User: What surface does this nanobody cover on its target, the putative 50S ribosomal protein L7Ae from Spiroplasma?

Target: MDEKGYNYLGLAMKARKISTGSTLLEQIKKKKVFLVLSVKTMGQTQEKRFSQKCFFYQIPYFNLLNETTLYEKLGINNIKVFGITDINLAKQIIGLITM

Starting nanobody: QVQLVESGGGSVQPGESLRLSCQASGRTFRYYAMAWYRQAPGKQRELVARIALGQPPIYGDSAWGRFTISRDNTRNTVYLQMTSLNVEDTAVYYCNGLYLELDETLRLISYWGRGTQVTVSS

Co-folded model of the target and the binder:
């Protein structure tokens, strides 16, 4: 994901249009999440857990975030998976990934 | 609408190799994932392999170590390289594609090919 993609992720965070942590899987089940992004370095068990849930609930999932870039650009070091809860922000990010 | 056309099936002897191809046409710009499934007579359809954008490939238990999925983005084609074939690999192999609709709904839409027969017999 390029610099523009990380900028959109930052905007989603500032706009409170992300879901993280313990509530993310429930919000995926409730179809309140339109895109899930995870860091490439996430443990295999957790990566499989999210990828399988996203596949089941038909939510686009990408395991492509760089942990170093998250820290340097957004000051993020504790969050490994992000749910985007705004459809328009999700579309912007997906458009950059699938370009 | 997306159309998926499989090719490369046929009859081979045990131990031989085959390469299946699945070419996508139509609205393929927003590819998300493509997969191979197979169905043997009297059995349920099972996942053989899946390749998805921004994810590692996934293989079904029966394909582990013997089959390789790959994609050529410039040709909108996914391949299944099958090696060390045995009689239990005899099945119809189906191509499955998942595509993103970036319209009002942001939906993953599934398309299926008609299948290609693989027969392994001595």
């Amino acid at each position: 994901m390029d610099e523009k993609g990380y900028n959109y992720l930052g905007l989603a965070m500032k706009a409170r249009k992300i879901s993280t942590g313990s509530t993310l899987l429930e919000q995926i089940k409730k179809k309140k999440v339109f895109l899930v992004l995870s860091v490439k370095t996430m443990g295999q068990t957790q990566e499989k857990r999210f990828s399988q849930k996203c596949f089941f609930y038909q939510i686009p999932y990408f395991n492509l975030l760089n942990e170093t870039t998250l820290y340097e650009k957004l000051g993020i070091n504790n969050i490994k998976v992000f749910g985007i809860t705004d459809i328009n922000l999700a579309k912007q990010i997906i458009g950059l990934i699938t370009m | 609408q997306v159309q998926l056309v499989e090719s490369g099936g046929g009859s081979v002897q045990p131990g031989e190799s085959l390469r299946l191809s699945c070419q996508a046409s139509g609205r393929t710009f927003r590819y998300y994932a493509m997969a191979w499934y197979r169905q043997a007579p009297g059995k349920q359809r099972e996942l053989v392999a899946r390749i998805a954008l921004g994810q590692p490939p996934i293989y079904g238990d029966s394909a582990w170590g013997r089959f390789t999925i790959s994609r050529d983005n410039t040709r909108n084609t996914v391949y299944l390289q099958m090696t060390s074939l045995n009689v239990e690999d005899t099945a119809v192999y189906y191509c499955n594609g998942l595509y993103l609709e970036l319209d009002e709904t942001l939906r993953l839409i599934s398309y299926w090919g008609r299948g290609t027969q693989v027969t392994v017999s001595s």

Reply: It covers a largely hydrophobic patch around the target's Y61 to N63 strand, the loop leading into it, and neighboring helices bearing F55, I87, K91, I94 and T98. CDR1 and CDR2 meet the strand, while CDR3 lays leucines across the loop and helices. Numbering is sequential along each chain, with no antibody scheme. The structures, and every verdict on how a mutation affects binding, come from computation rather than measurement.

User: What does R50I do in the nanobody?

Reply: R50, in CDR2, rests against target F55. Swapping it for isoleucine is predicted to be deleterious. No reliable pose emerges, so the new contacts are unknown, but a short, branched side chain may fail to reach the ring.

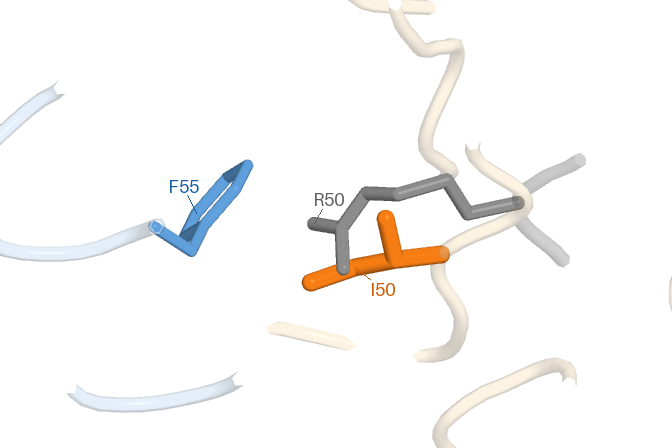
R50I beside target F55, with the old side chain in gray, the new one in orange and the target in blue. Throughout, dashed lines are the polar contacts of just the one model drawn; a bond that most other predictions lack is treated as absent in the text.

User: What about L106M?

Reply: L106, in CDR3, sits among target F34, I87, K91 and I94. This mutation is also predicted to be deleterious. Methionine keeps the helix contacts but loses F34. Elsewhere, binder G54 loses its backbone hydrogen bond with target N63, and binder L102 leaves target I94. Leucine's branched shape probably fits the pocket better than a flexible chain.

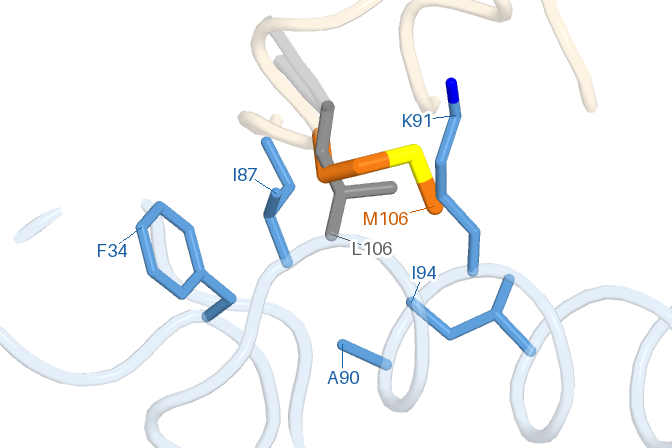
L106M among target F34, I87, A90, K91 and I94.

User: And L106W?

Reply: This puts tryptophan in place of the same leucine, between target F34 and the helix. The prediction is strongly deleterious, leaving the starting design as the running best. The model cannot place this binder with confidence; the double ring may simply be too large for the pocket.

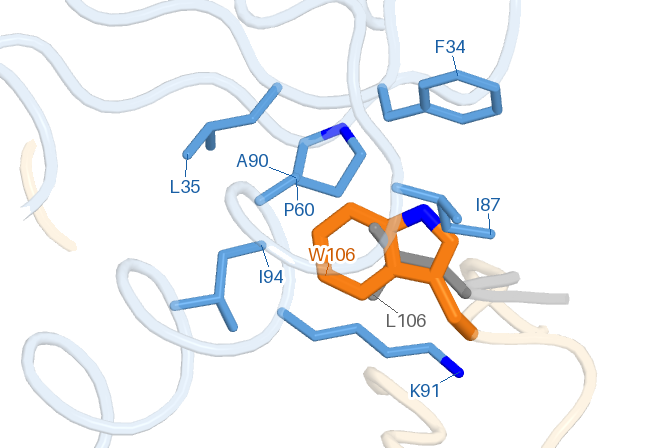
L106W with target F34, I87, K91, I94 and their neighbors.

User: How does D103W fare?

Reply: D103, in CDR3, hydrogen bonds to target K91 through its backbone. Tryptophan is predicted to be beneficial, and this design becomes the running best. The backbone bond persists, and the gains appear elsewhere: binder R30 bonds to the backbone of target G95, binder P56 meets target E47, and the backbone of binder L102 bonds to target K91. The ring gains no contact itself, so it may act by adjusting how the loop sits.

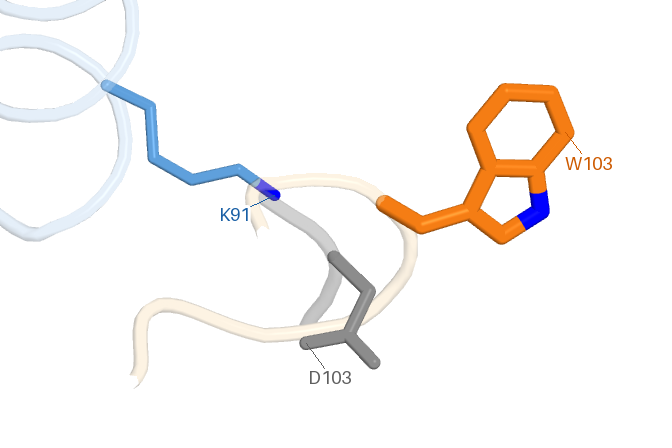
D103W next to target K91.

User: With W103 in place, what does L106N do?

Reply: In the running best, L106 touches target P60, I87, K91 and I94. Asparagine is predicted to be strongly deleterious. It hydrogen bonds to the backbone of target F34 but gives up P60 and I94, and binder R30 loses its hydrogen bonds. New contacts from binder L108 to target Q58 and I59 apparently cannot offset a polar amide in a greasy pocket.

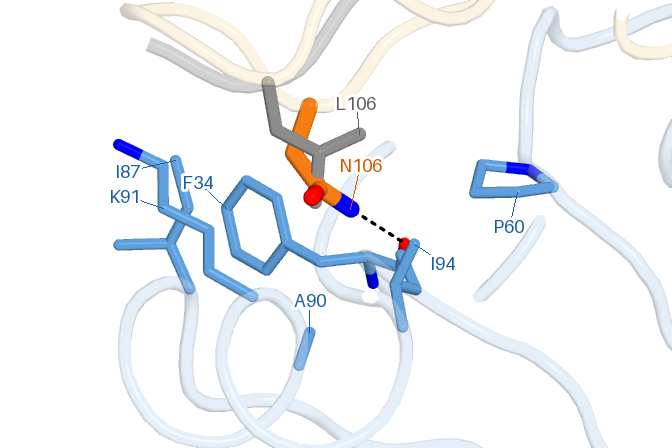
L106N among target F34, P60, I87, A90, K91 and I94.

User: What happens with E104Q?

Reply: E104, in CDR3, only grazes target K91. The predicted effect is strongly deleterious. Glutamine grazes K91 too, and binder R30 loses its bond to target G95. Removing a negative charge near the lysine could matter, but the contacts do not explain so large a drop.

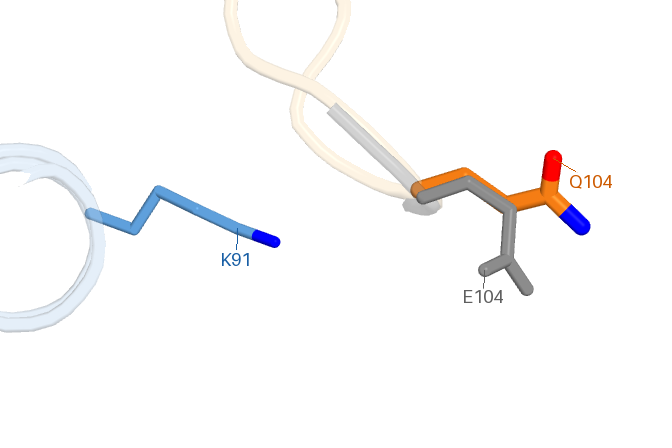
E104Q near target K91.

User: And P56L together with L98F?

Reply: P56, in CDR2, lies against target E47 and N63, while L98, in CDR3, brushes target F55. The pair is predicted to be highly deleterious. Binder F98 settles against F55, but L56 has no lasting target contact. Losing proline's rigidity and contacts may be the cost, though neither mutation is tested alone.

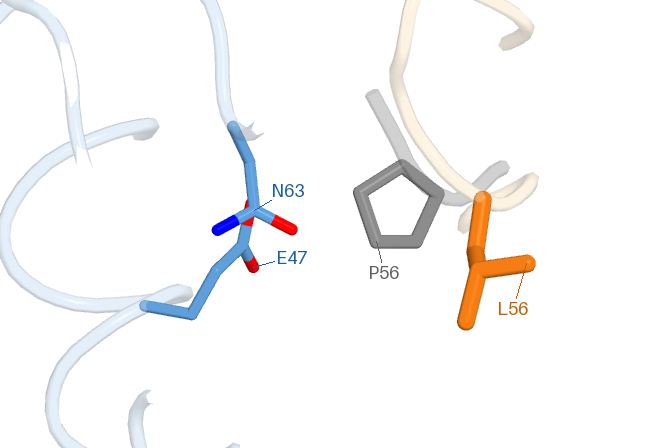
P56L with target E47 and N63.

User: What about R30K?

Reply: R30, in CDR1, leans on target T98 and hydrogen bonds to it and to the backbone of target G95. Lysine comes out as strongly deleterious in the prediction. It hardly reaches T98, while binder L53 and P56 lose touch with target T98 and E47, respectively. Positive charge alone seems insufficient; arginine's reach and broad hydrogen-bonding group may be what suit this site.

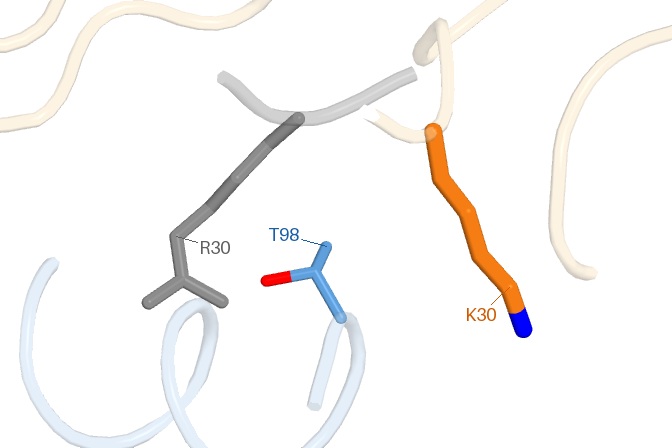
R30K near target T98, with the old binder laid onto the new pose.

User: What does G54Y do?

Reply: G54, in CDR2, pairs backbone to backbone with target N63. The mutation is predicted to be beneficial and joins W103 in the running best. Tyrosine keeps that hydrogen bond and lays its ring against target F62, L64 and I97. Covering this hydrophobic surface, which glycine cannot do, probably outweighs the accompanying loss of binder R30's contacts with target G95 and T98.

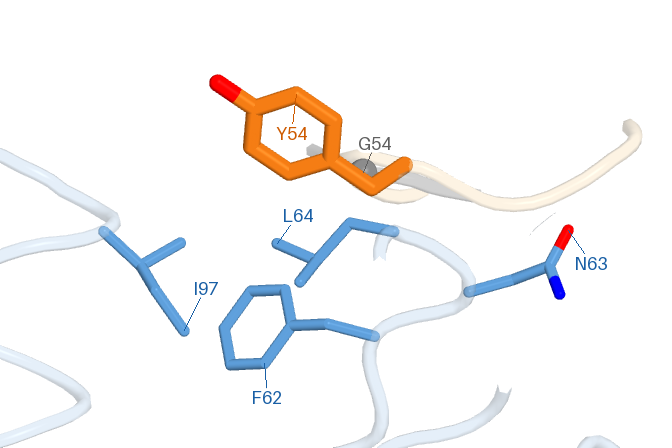
G54Y with target F62, N63, L64 and I97.

User: How does L106P fare on that design?

Reply: L106 now nestles among target P60, I87, A90, K91 and I94. Proline is predicted to be strongly deleterious. It touches target F34, K91 and I94 but loses the rest. Despite some new contacts elsewhere, binder Y54 and Q55 lose their hydrogen bonds to the target strand. Proline likely underfills the pocket and constrains the loop.

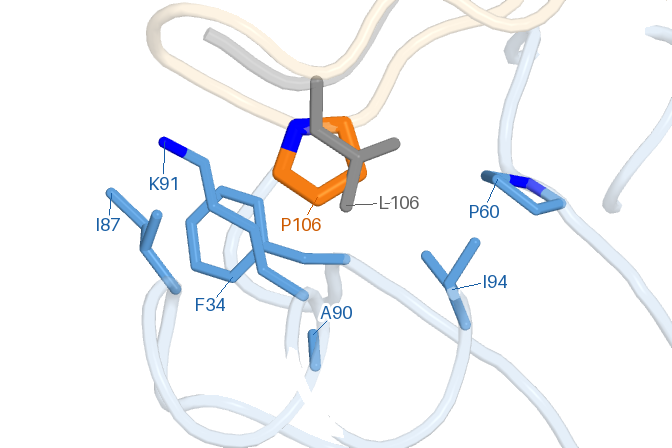
L106P among target F34, P60, I87, A90, K91 and I94.

User: What about R50K with L102V?

Reply: Binder R50 contacts target F55, while L102, in CDR3, touches target I94 and bonds through its backbone to target K91. Together the mutations are predicted to be highly deleterious. Lysine still meets F55, and valine keeps the backbone bond but loses I94. The shorter valine may be responsible, although its effect cannot be separated from the lysine's.

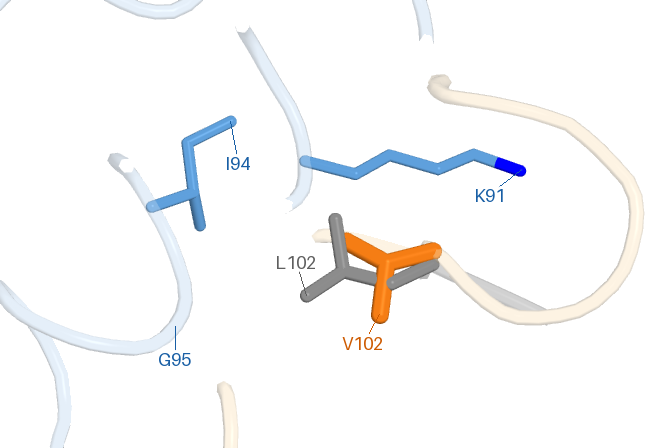
L102V beside target K91, I94 and G95.

User: And T28S with L106P?

Reply: T28, in CDR1, has no stable target contact, whereas L106 fills the pocket between target P60 and the helix. This design is predicted to be strongly deleterious. Serine makes no stable contact either, and proline again loses target P60, I87 and A90. Since L106P alone does similar damage, it probably accounts for the result.

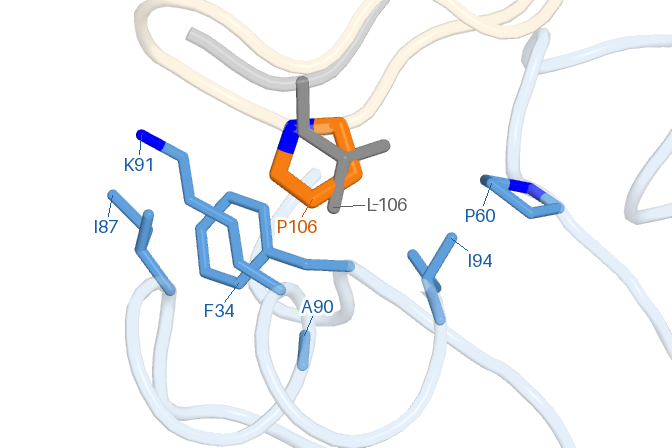
L106P in the design carrying T28S, with target F34, P60, I87, A90, K91 and I94.

User: What does L102I do?

Reply: L102 has its side chain on target I94 and its backbone bonded to target K91. Isoleucine is predicted to be neutral, so the running best keeps leucine. The I94 contact survives while the backbone bond goes, suggesting that hydrophobic reach matters more here than that bond.

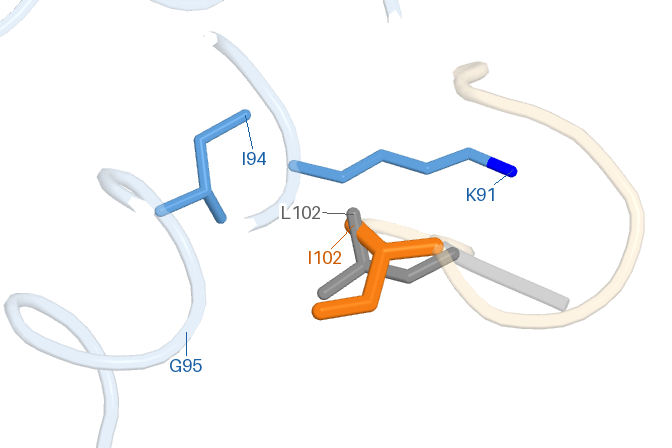
L102I beside target K91, I94 and G95.

User: How about F29L with P57I?

Reply: Neither F29 in CDR1 nor P57 in CDR2 touches the target consistently. The combination is predicted to be beneficial, and both mutations enter the running best. The new side chains also lack steady contacts. Binder P56 gains target N63 and the backbone of binder E104 bonds to target K91, while binder Q55 loses a bond to target S51. A change in loop shape is plausible, but the contacts give no clear explanation, and neither mutation can be credited alone.

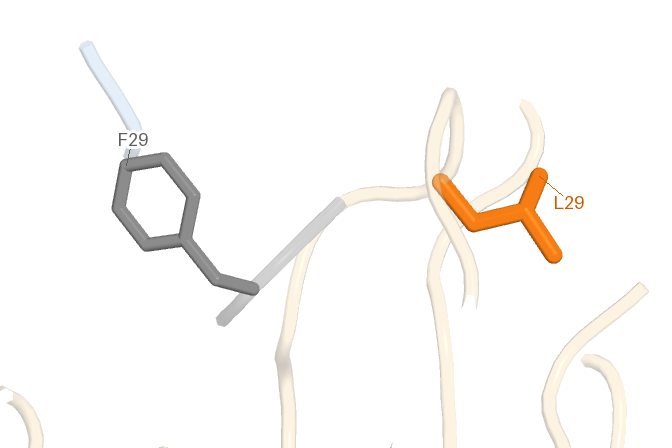
F29L, with the old binder laid onto the new pose and no target residue close enough to draw.

User: What happens with Q55D?

Reply: Q55, in CDR2, lies against target Y61 and hydrogen bonds to its backbone. The prediction for aspartate is strongly deleterious. It touches target Y61 and F62 but bonds to the backbone of N63 instead, and binder Y54 loses its own bond there. Binder Y32 also slips off target P60. Aspartate's side chain cannot donate a hydrogen bond as glutamine's can, which may force a poorer arrangement along the strand.

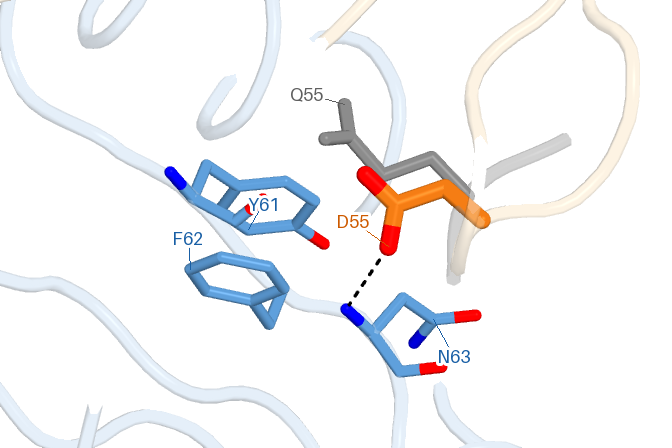
Q55D with target Y61, F62 and N63.

User: And Y54F?

Reply: Binder Y54 covers target F62, L64 and I97 and pairs with the backbone of N63. Removing its hydroxyl is predicted to be neutral, and tyrosine stays in the running best. Phenylalanine keeps all those contacts, though binder E104 loses its backbone bond to target K91. The ring therefore appears to be the useful part.

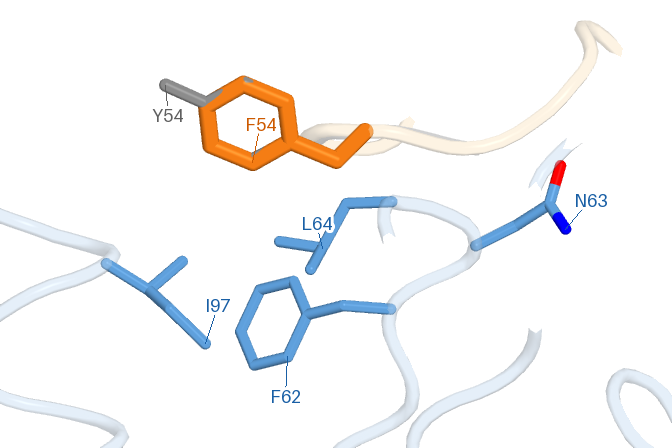
Y54F with target F62, N63, L64 and I97.

User: What about R50P?

Reply: Binder R50 still rests on target F55. Proline is predicted to be strongly deleterious. It makes no lasting target contact, and binder E104 loses its bond to target K91. Proline probably falls short of F55 and may also distort the nanobody's backbone.

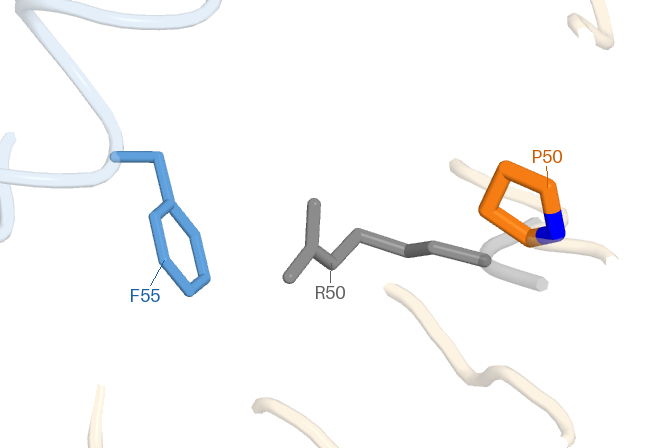
R50P near target F55.

User: Which design is best overall?

Reply: The one carrying F29L, G54Y, P57I and D103W. It is predicted to be far better than the start, with a confidently modelled interface.

Final nanobody: QVQLVESGGGSVQPGESLRLSCQASGRTLRYYAMAWYRQAPGKQRELVARIALYQPIIYGDSAWGRFTISRDNTRNTVYLQMTSLNVEDTAVYYCNGLYLELWETLRLISYWGRGTQVTVSS

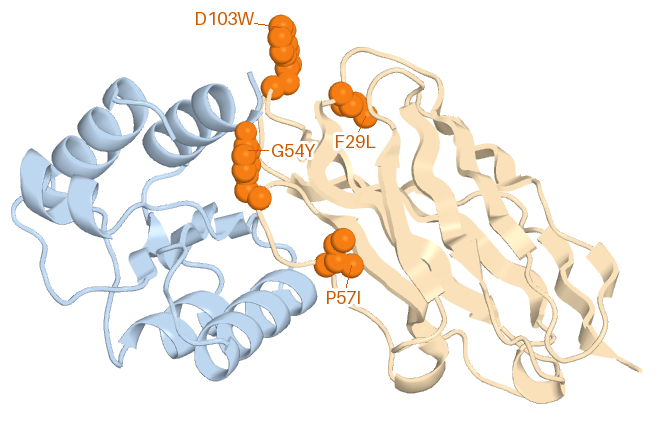
The final complex, with the target in pale blue, the binder in pale orange and side chains that differ from the start as orange spheres.

User: What does this target want from a binder?

Reply: The predictions favor closely fitted hydrophobic side chains around hydrogen bonds to the target's strand. In CDR2, that means tyrosine or phenylalanine at 54 over target F62, L64 and I97, glutamine at 55 for the backbone of target Y61, and arginine at 50 against target F55. In CDR1, they favor arginine at 30, which bonds to target T98 in the final design. Binder Y32 also grips the strand, though no alternative is tested.

In CDR3, they favor leucine at 106 in the pocket by target I87, K91 and I94, leucine or isoleucine at 102 to reach I94, and glutamate at 104 near K91. Binder W103 and the L29 and I57 pair seem to help indirectly.

They argue against methionine, tryptophan, asparagine or proline at binder position 106, isoleucine or proline at 50, and the pairs P56L with L98F and R50K with L102V. Even the mild-looking R30K, Q55D and E104Q carry large predicted costs.